Client: How does a binder hold a site that combines a greasy strand, its backbone open to hydrogen bonding, with hydrophobic loops flanked by aspartates? The target is the Caenorhabditis protein CBR-TTR-21: MTSTTTILFISVFAFAQLTDAVLNTVGSAQTISVTGRLICQGQPARNVLVKMYEDGTIWDSKLDSTKTSNDGTFRVSGSYTKIFTLDPKVNIYHKCNYNGLCSKKVTINIPDYAVASGRGSSTNYDIGTLNLANQFSGETTDCIH

The starting design is a 93-residue minibinder: PAFELNVDLERDDDGDYNIPMELIATDDDGVETTYTDTYTLPADGVTRRSLDRVGTKFLKAAAREMGITDPDDVDIIAAMIKIALTTILNYLN

Here is the predicted structure of the unmutated complex.
Amino acid sequence: MTSTTTILFISVFAFAQLTDAVLNTVGSAQTISVTGRLICQGQPARNVLVKMYEDGTIWDSKLDSTKTSNDGTFRVSGSYTKIFTLDPKVNIYHKCNYNGLCSKKVTINIPDYAVASGRGSSTNYDIGTLNLANQFSGETTDCIH
Amino acid sequence: PAFELNVDLERDDDGDYNIPMELIATDDDGVETTYTDTYTLPADGVTRRSLDRVGTKFLKAAAREMGITDPDDVDIIAAMIKIALTTILNYLN
């Protein structure tokens, strides 16, 4: 049996008509930049679609989209204003070892410490080299991207 | 619509903090829906970042479970949560 002690109780009330002032007053601009290199069985995974999103409450907001270079490298970066720390993710749409009509989607969650305050930050988060031939937890088939 | 957010701060015998959270939404017809959850942080783990994570988790879950889809409403609720969790952070520091 765990004993607990209440220390603080907070109540906040609001009505829907304060919306534009709220975001402009309490939201903070945040920046995220992510790099990496994609390979398929030891070969560069060229022209692979990489999209970065902010994982939103209702829907995800796209921050950037690119395709990998001839050496398999990519960079995605963007800024977004939000009350809480951004929850960025990178989606990779590939056909490594896959002959279906759609793509396989790998999602990489970016840790929140990689997010920098303000616009124009110089921070970068490198995911390293990723072999798309591997089996990835949560990998799905995606026809819509 | 109208929103009420209630947030407690509790400490258990292990020294962890529990943060029970309750959001009450009242539509224009006076119909209330309620979402509650409780989050646990270790005593040395209450930071601006960890509280932002708590706020994000609660907001996402509440919006999904209560069917809140208006982005303006989400921003209001996010601000309410930020106020409450910042109050906790300031109290503990």

Consultant: Its first strand pairs with the target from Ser3 to Ala16, while its helices face that strand and the target's Thr57, Ile58, Ile83, Phe84 and nearby aspartates. All structures and outcomes here come from comparing computed models of the interface, not from measurement.

Client: Call the best design so far the parent sequence. What comes of giving the binder aspartate in place of Glu4 and glycine in place of Leu5?

Consultant: Predicted affinity decreases sharply. Glu4 lay against the target's Phe13 and Leu5 paired with its Val12 backbone, but the variant cannot be placed reliably. Flexible glycine may destabilize the strand.

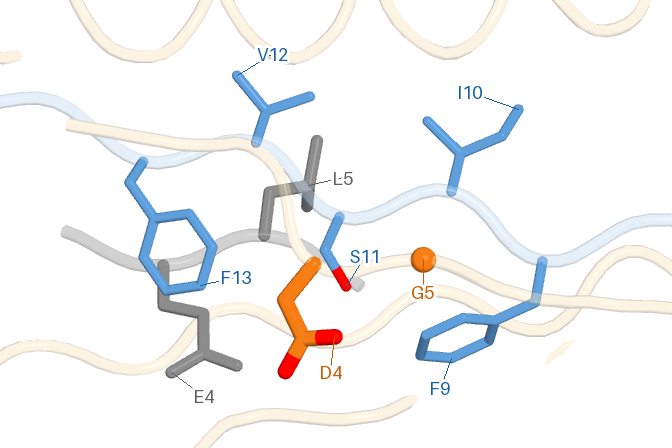
Glycine in place of Leu5 and aspartate in place of Glu4, overlaid on the parent's pose, with old side chains gray, new ones orange and target Phe9 to Phe13 blue. Dashes in these pictures mark polar contacts in a single prediction; the text counts only contacts that most of the models share.

Client: And valine in place of Leu59, with glutamine in place of Asp72?

Consultant: Predicted affinity is essentially unchanged, so the parent sequence stays. Valine scarcely reaches the target's Thr57 and Phe84, which leucine touched. Glutamine gives up target Thr19, removes a like charge near Asp20 and hydrogen-bonds to the Leu18 backbone. Gains and losses may cancel.

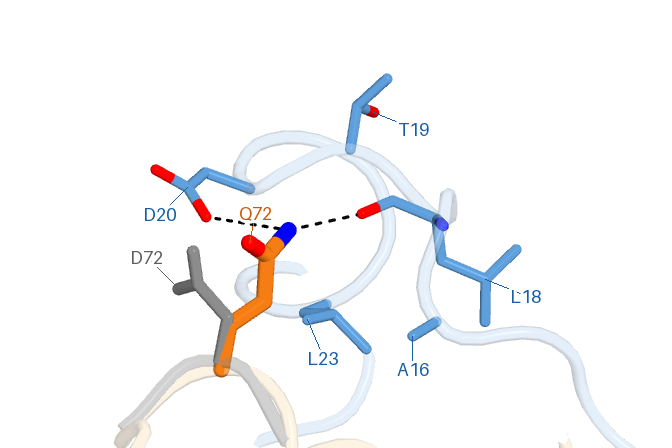
Glutamine in place of Asp72, near target Leu18, Thr19 and Asp20.

Client: What about glutamine in place of Ala2 and leucine in place of Ala79?

Consultant: They are level with the parent by the score, and are not kept. Position 2 still touches the target's Phe15, and leucine adds contact with its Val26, but contacts with its Thr19 disappear.

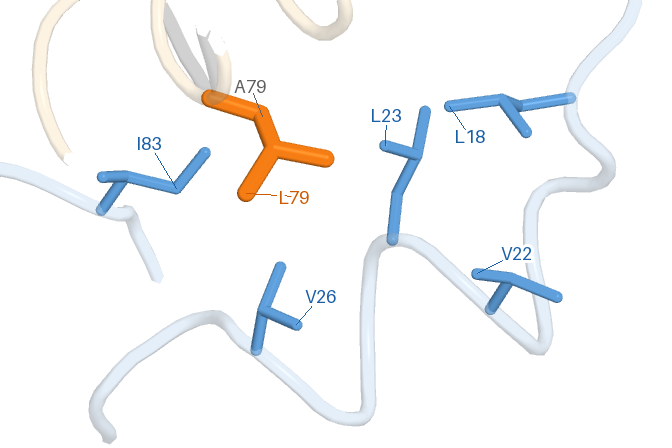
Leucine in place of Ala79, near target Val22, Val26 and Ile83.

Client: Methionine in place of Asp8, with tyrosine in place of Asp13?

Consultant: Predicted affinity holds steady, and neither is adopted. Methionine touches the target's Thr6 as well as Phe9. Tyrosine preserves backbone pairing with target Ser3 but loses aspartate's other contacts there.

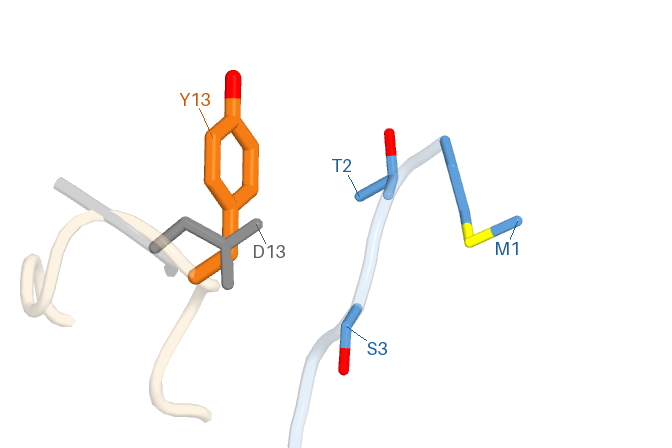
Tyrosine in place of Asp13, beside target Met1, Thr2 and Ser3.

Client: How do tryptophan in place of Ala2 and lysine in place of Asp52 fare?

Consultant: This is expected to be a much weaker binder, with no dependable bound arrangement. Ala2 touched the target's Phe15, and Asp52 hydrogen-bonded to its Thr85. Lysine cannot accept such bonds, though tryptophan's bulk could also be responsible.

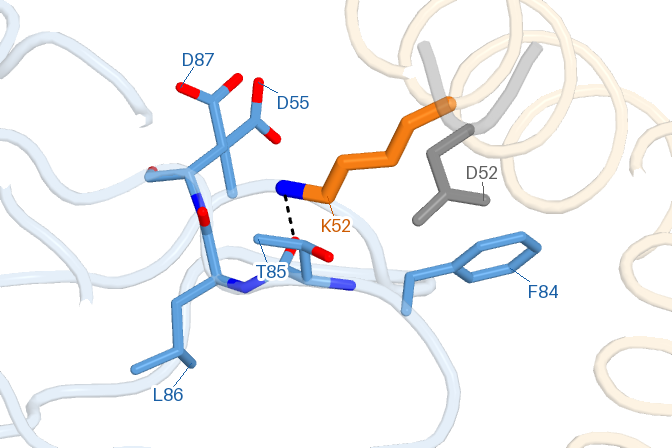
Lysine in place of Asp52, near target Phe84, Thr85 and Asp87.

Client: Lysine in place of Arg49, and glutamine in place of Ile76?

Consultant: Predicted affinity decreases. Arg49 hydrogen-bonded to the target's Asp112 backbone and touched Tyr113, whereas lysine only grazes that region. Position 76 shifts from target Ala16 and Thr19 to Ala14, in surroundings that may suit a polar amide poorly.

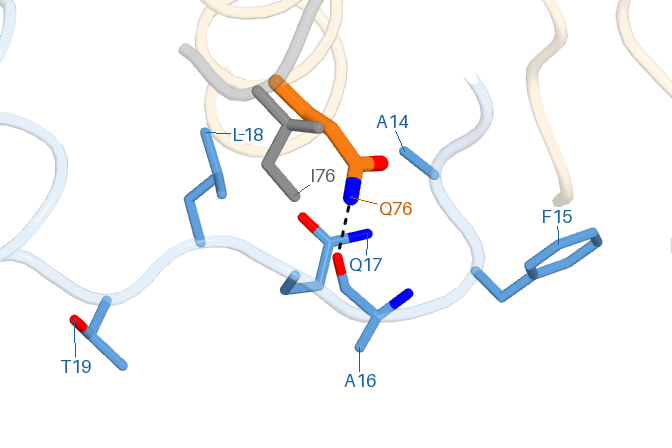
Glutamine in place of Ile76, near target Ala14, Ala16 and Thr19.

Client: What about histidine in place of both Arg49 and Lys60?

Consultant: That is inferior by the score. The histidines hydrogen-bond to the target's Asp112 and Thr57, but Lys60's salt bridges to target Asp55 and Asp87 vanish. Shorter and mostly neutral, histidine probably matches this acidic surface less well.

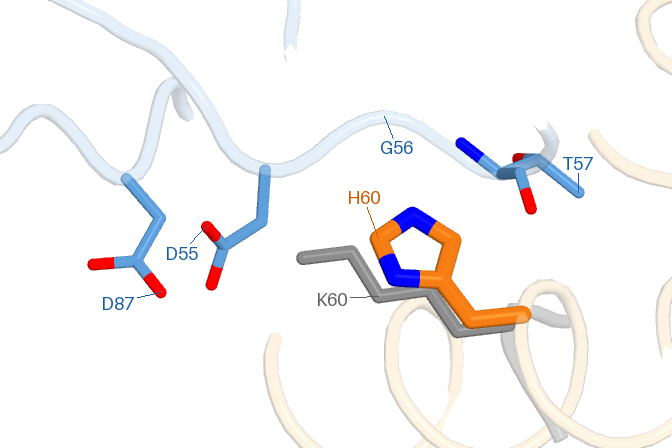
Histidine in place of Lys60, near target Asp55, Thr57 and Asp87.

Client: The next round has serine in place of Thr56 and leucine in place of Lys82. What happens?

Consultant: Predicted affinity increases, and both enter the parent sequence. Serine settles against the target's Phe84, which threonine only brushed. Lysine touched target Ile83 and Phe84; leucine touches just Ile83, but plausibly suits that oily patch by being uncharged. The two effects cannot be separated.

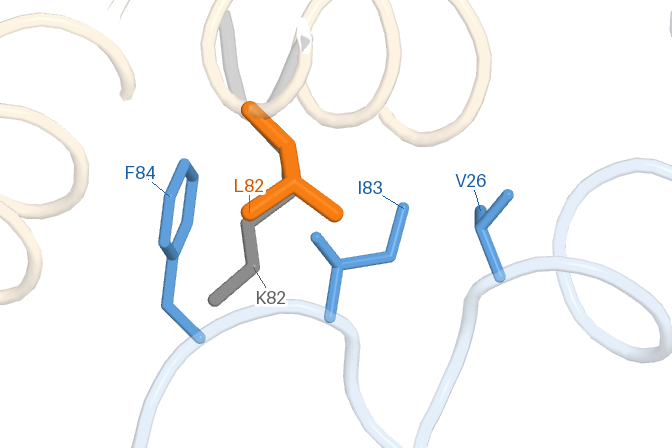
Leucine in place of the binder's Lys82, near target Ile83 and Phe84.

Client: Glycine in place of Glu4, with tyrosine in place of Asp14?

Consultant: There is no real change by the score, so the parent stands. Position 4 largely loses the target's Phe13, and tyrosine merely skims its Thr2, where aspartate had no lasting contact. Glu4 looks dispensable, which points toward the Leu5 substitution as the first round's problem.

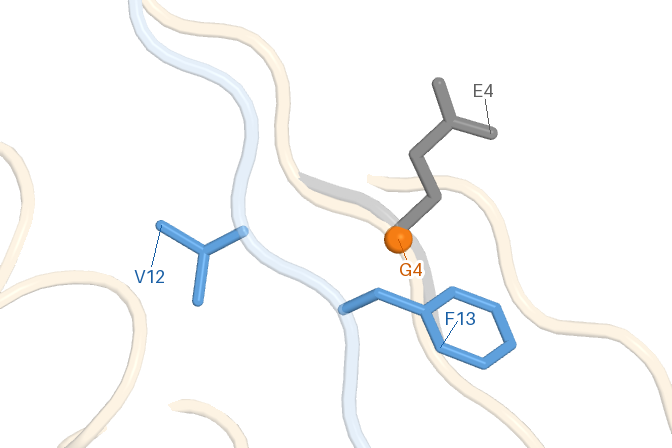
Glycine in place of Glu4, beside target Val12 and Phe13.

Client: And alanine in place of Leu9, with serine in place of Asp12?

Consultant: Predicted affinity stays about the same, and neither is retained. Alanine loses side-chain contact with the target's Ile7 but still pairs with its Ile7 and Leu8 backbone, which may matter more. Position 12 remains peripheral.

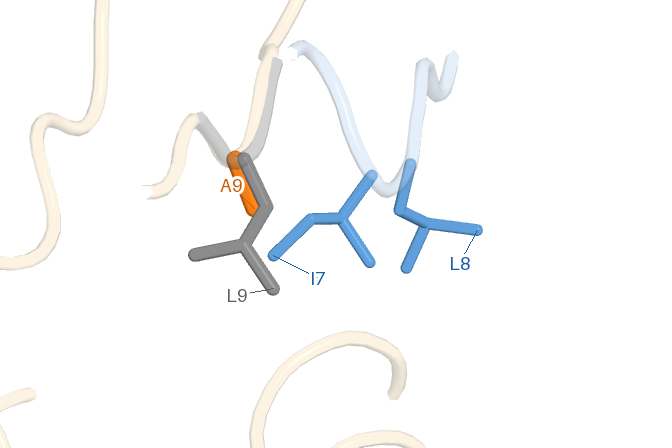
Alanine in place of Leu9, beside target Ile7 and Leu8.

Client: Tryptophan in place of Asp8, and alanine in place of Val74?

Consultant: This is expected to be a stronger binder, and becomes the parent sequence. Position 8 still meets the target's Phe9, and position 74 its Thr57 and Ile58, so these contacts explain little. Tryptophan may cover Phe9 better, or alanine may let the helices sit closer, since binder Leu59 gains contact with target Thr57.

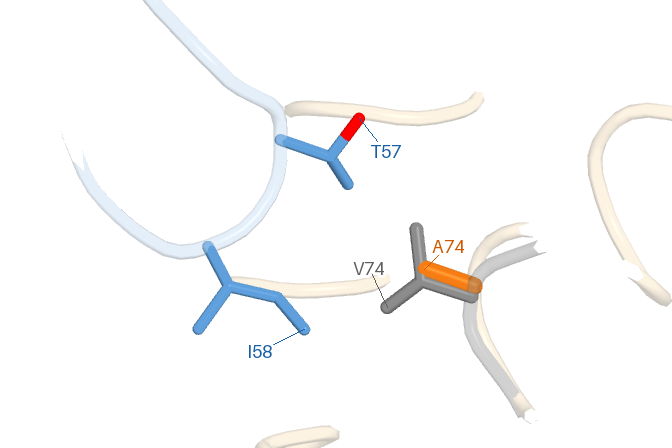
Alanine in place of Val74, beside target Thr57 and Ile58.

Client: What follows from valine in place of Ala63 and methionine in place of Ile76?

Consultant: The pair is superior by the score and is carried forward. Valine rests on the target's Thr57, which alanine hardly reached. Methionine exchanges target Ala16 and Thr19 for Ala14 and Leu18, perhaps a better nonpolar fit. Binder Arg53 also gains a salt bridge to target Asp87.

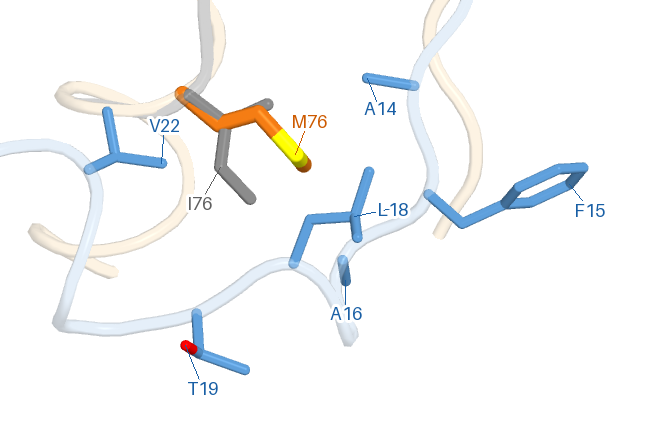
Methionine in place of Ile76, near target Ala14, Ala16, Leu18 and Thr19.

Client: Lysine in place of Arg53, with leucine in place of Asp75?

Consultant: Predicted affinity decreases greatly. Arginine bridged the target's Asp87 and Asp112, while lysine holds only Asp112. Leucine keeps target Leu23 and adds Ile83. Arginine's broad charged group may be needed to span both acids, though losing Asp75 could also hurt.

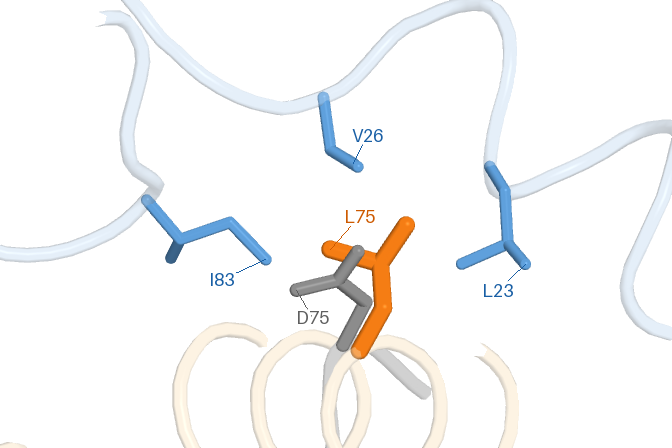
Leucine in place of Asp75, near target Leu23, Val26 and Ile83.

Client: Leucine in place of Ala78, and alanine in place of Tyr91?

Consultant: The variant is far inferior by the score, and its placement is uncertain. Ala78 sat against the target's Ile83 and Phe84, where leucine may not fit. Tyr91 covered target Ile7 and Leu8, which alanine probably cannot do.

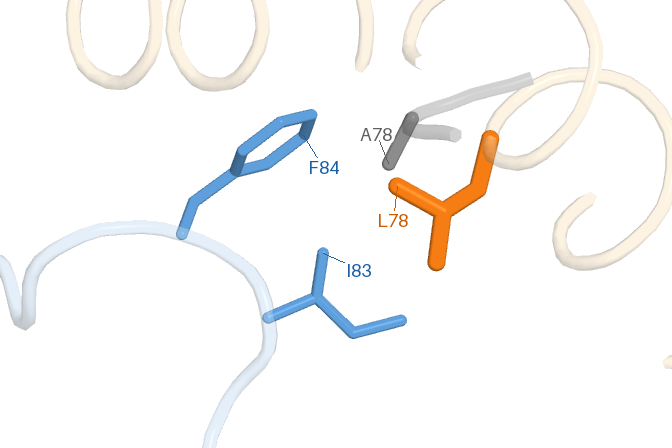
Leucine in place of Ala78, beside target Ile83 and Phe84.

Client: What about valine back in place of Ala74, with isoleucine in place of Thr87?

Consultant: A weaker binder is expected. Valine touches the target's Thr57 and Ile58, whereas alanine in this parent touches only Ile58. Position 87 stays on target Ile10, and binder Lys60 gains a salt bridge to target Asp55. The contacts do not explain the decline.

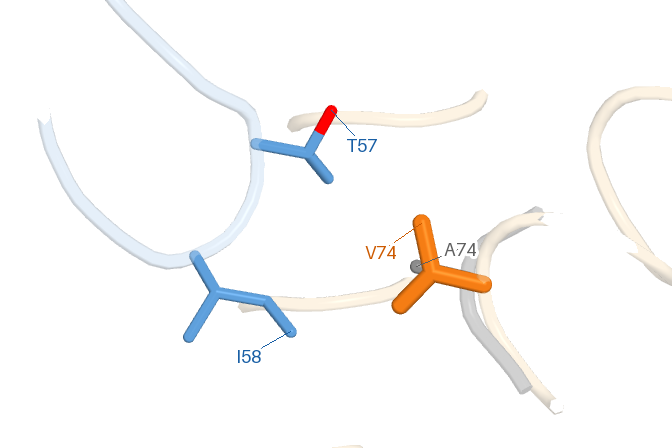
Valine in place of Ala74, beside target Thr57 and Ile58.

Client: Leucine in place of Arg53, and isoleucine in place of Tyr91?

Consultant: Predicted affinity decreases steeply. Leucine forfeits the salt bridges to the target's Asp87 and Asp112, and isoleucine keeps target Leu8 but loses Ile7. Either loss could be responsible.

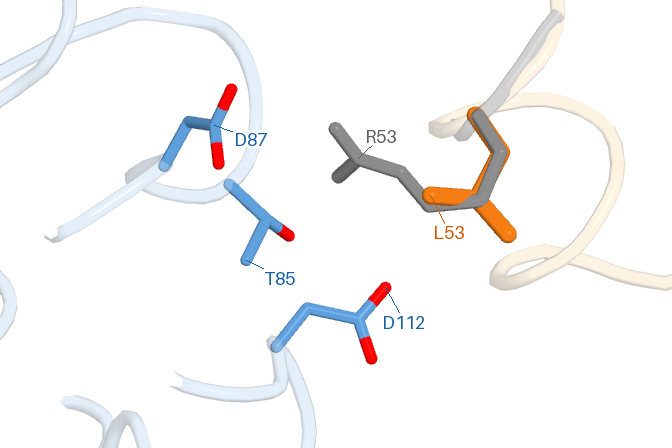
Leucine in place of Arg53, near target Thr85, Asp87 and Asp112.

Client: Proline in place of Asp72, with tyrosine in place of Leu82?

Consultant: By the score, this is much inferior. Proline removes the charge near the target's Asp20 but makes no lasting contact, and tyrosine adds target Phe84 to Ile83. Binder Pro1 and Asp52 lose hydrogen bonds to the target backbone, suggesting that the binder shifts.

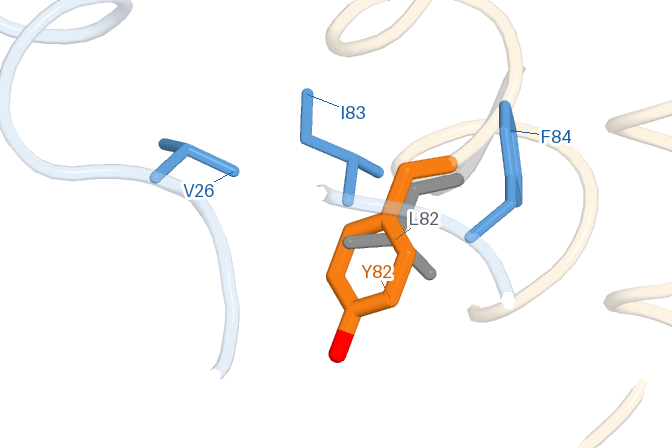
Tyrosine in place of Leu82, near target Val26, Ile83 and Phe84.

Client: And valine in place of Arg11, with leucine in place of Gly55?

Consultant: This is expected to be a far weaker binder. Valine preserves arginine's contacts with the target's Thr5 and Ile7, while leucine loses glycine's faint touch on its Phe84. Contacts rearrange along the strand, with binder Tyr17 leaving target Ile7. Leucine may crowd the binder's own fold, but the cause is unclear.

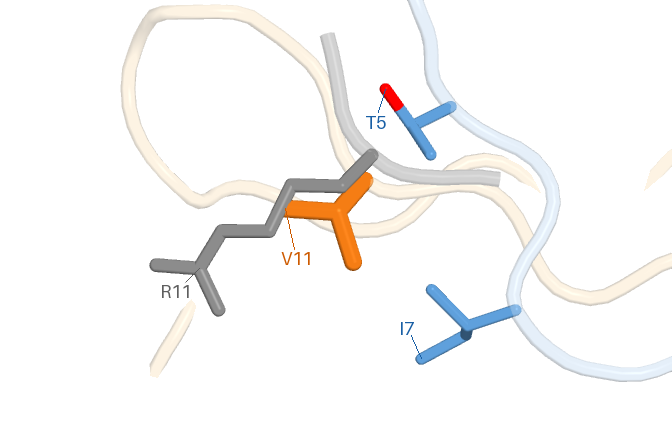
Valine in place of Arg11, beside target Thr5 and Ile7.

Client: Which design is best overall?

Consultant: The one carrying Trp8, Ser56, Val63, Ala74, Met76 and Leu82. Its interface is confidently modelled, and it is expected to be a much stronger binder than the start: PAFELNVWLERDDDGDYNIPMELIATDDDGVETTYTDTYTLPADGVTRRSLDRVGSKFLKAAVREMGITDPDDADMIAAMILIALTTILNYLN

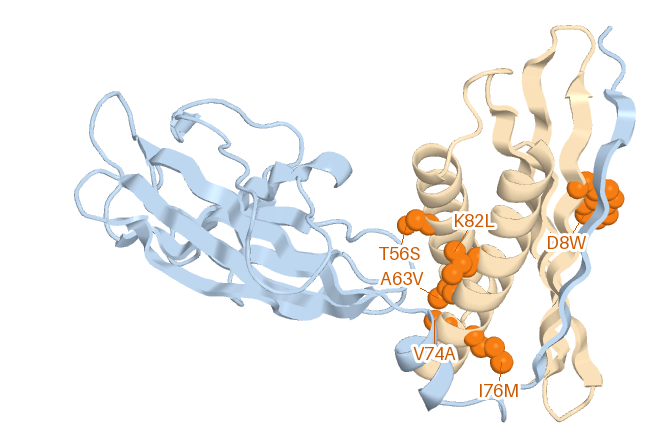
The whole complex, with the target pale blue, the binder pale orange and side chains changed from the start as orange spheres.

Client: So what does this target want from a binder?

Consultant: The predictions favor a strand paired with the target's Ser3 to Ala16, with binder Trp8, Met76 and Tyr91 covering nonpolar side chains in and just beyond that stretch. At the target's hydrophobic loops they favor small residues at binder positions 56, 74 and 78, and aliphatic ones at 63 and 82. For the target's aspartates they favor long, positive side chains, namely Arg49, Arg53 and Lys60, with Asp52 hydrogen-bonding to target Thr85.

They argue against glycine at binder position 5, bulk at 55 or 78, tyrosine at 82, a polar amide at 76, and replacing Tyr91 or those charged anchors. Because the substitutions came in pairs, each preference at a single position remains an inference.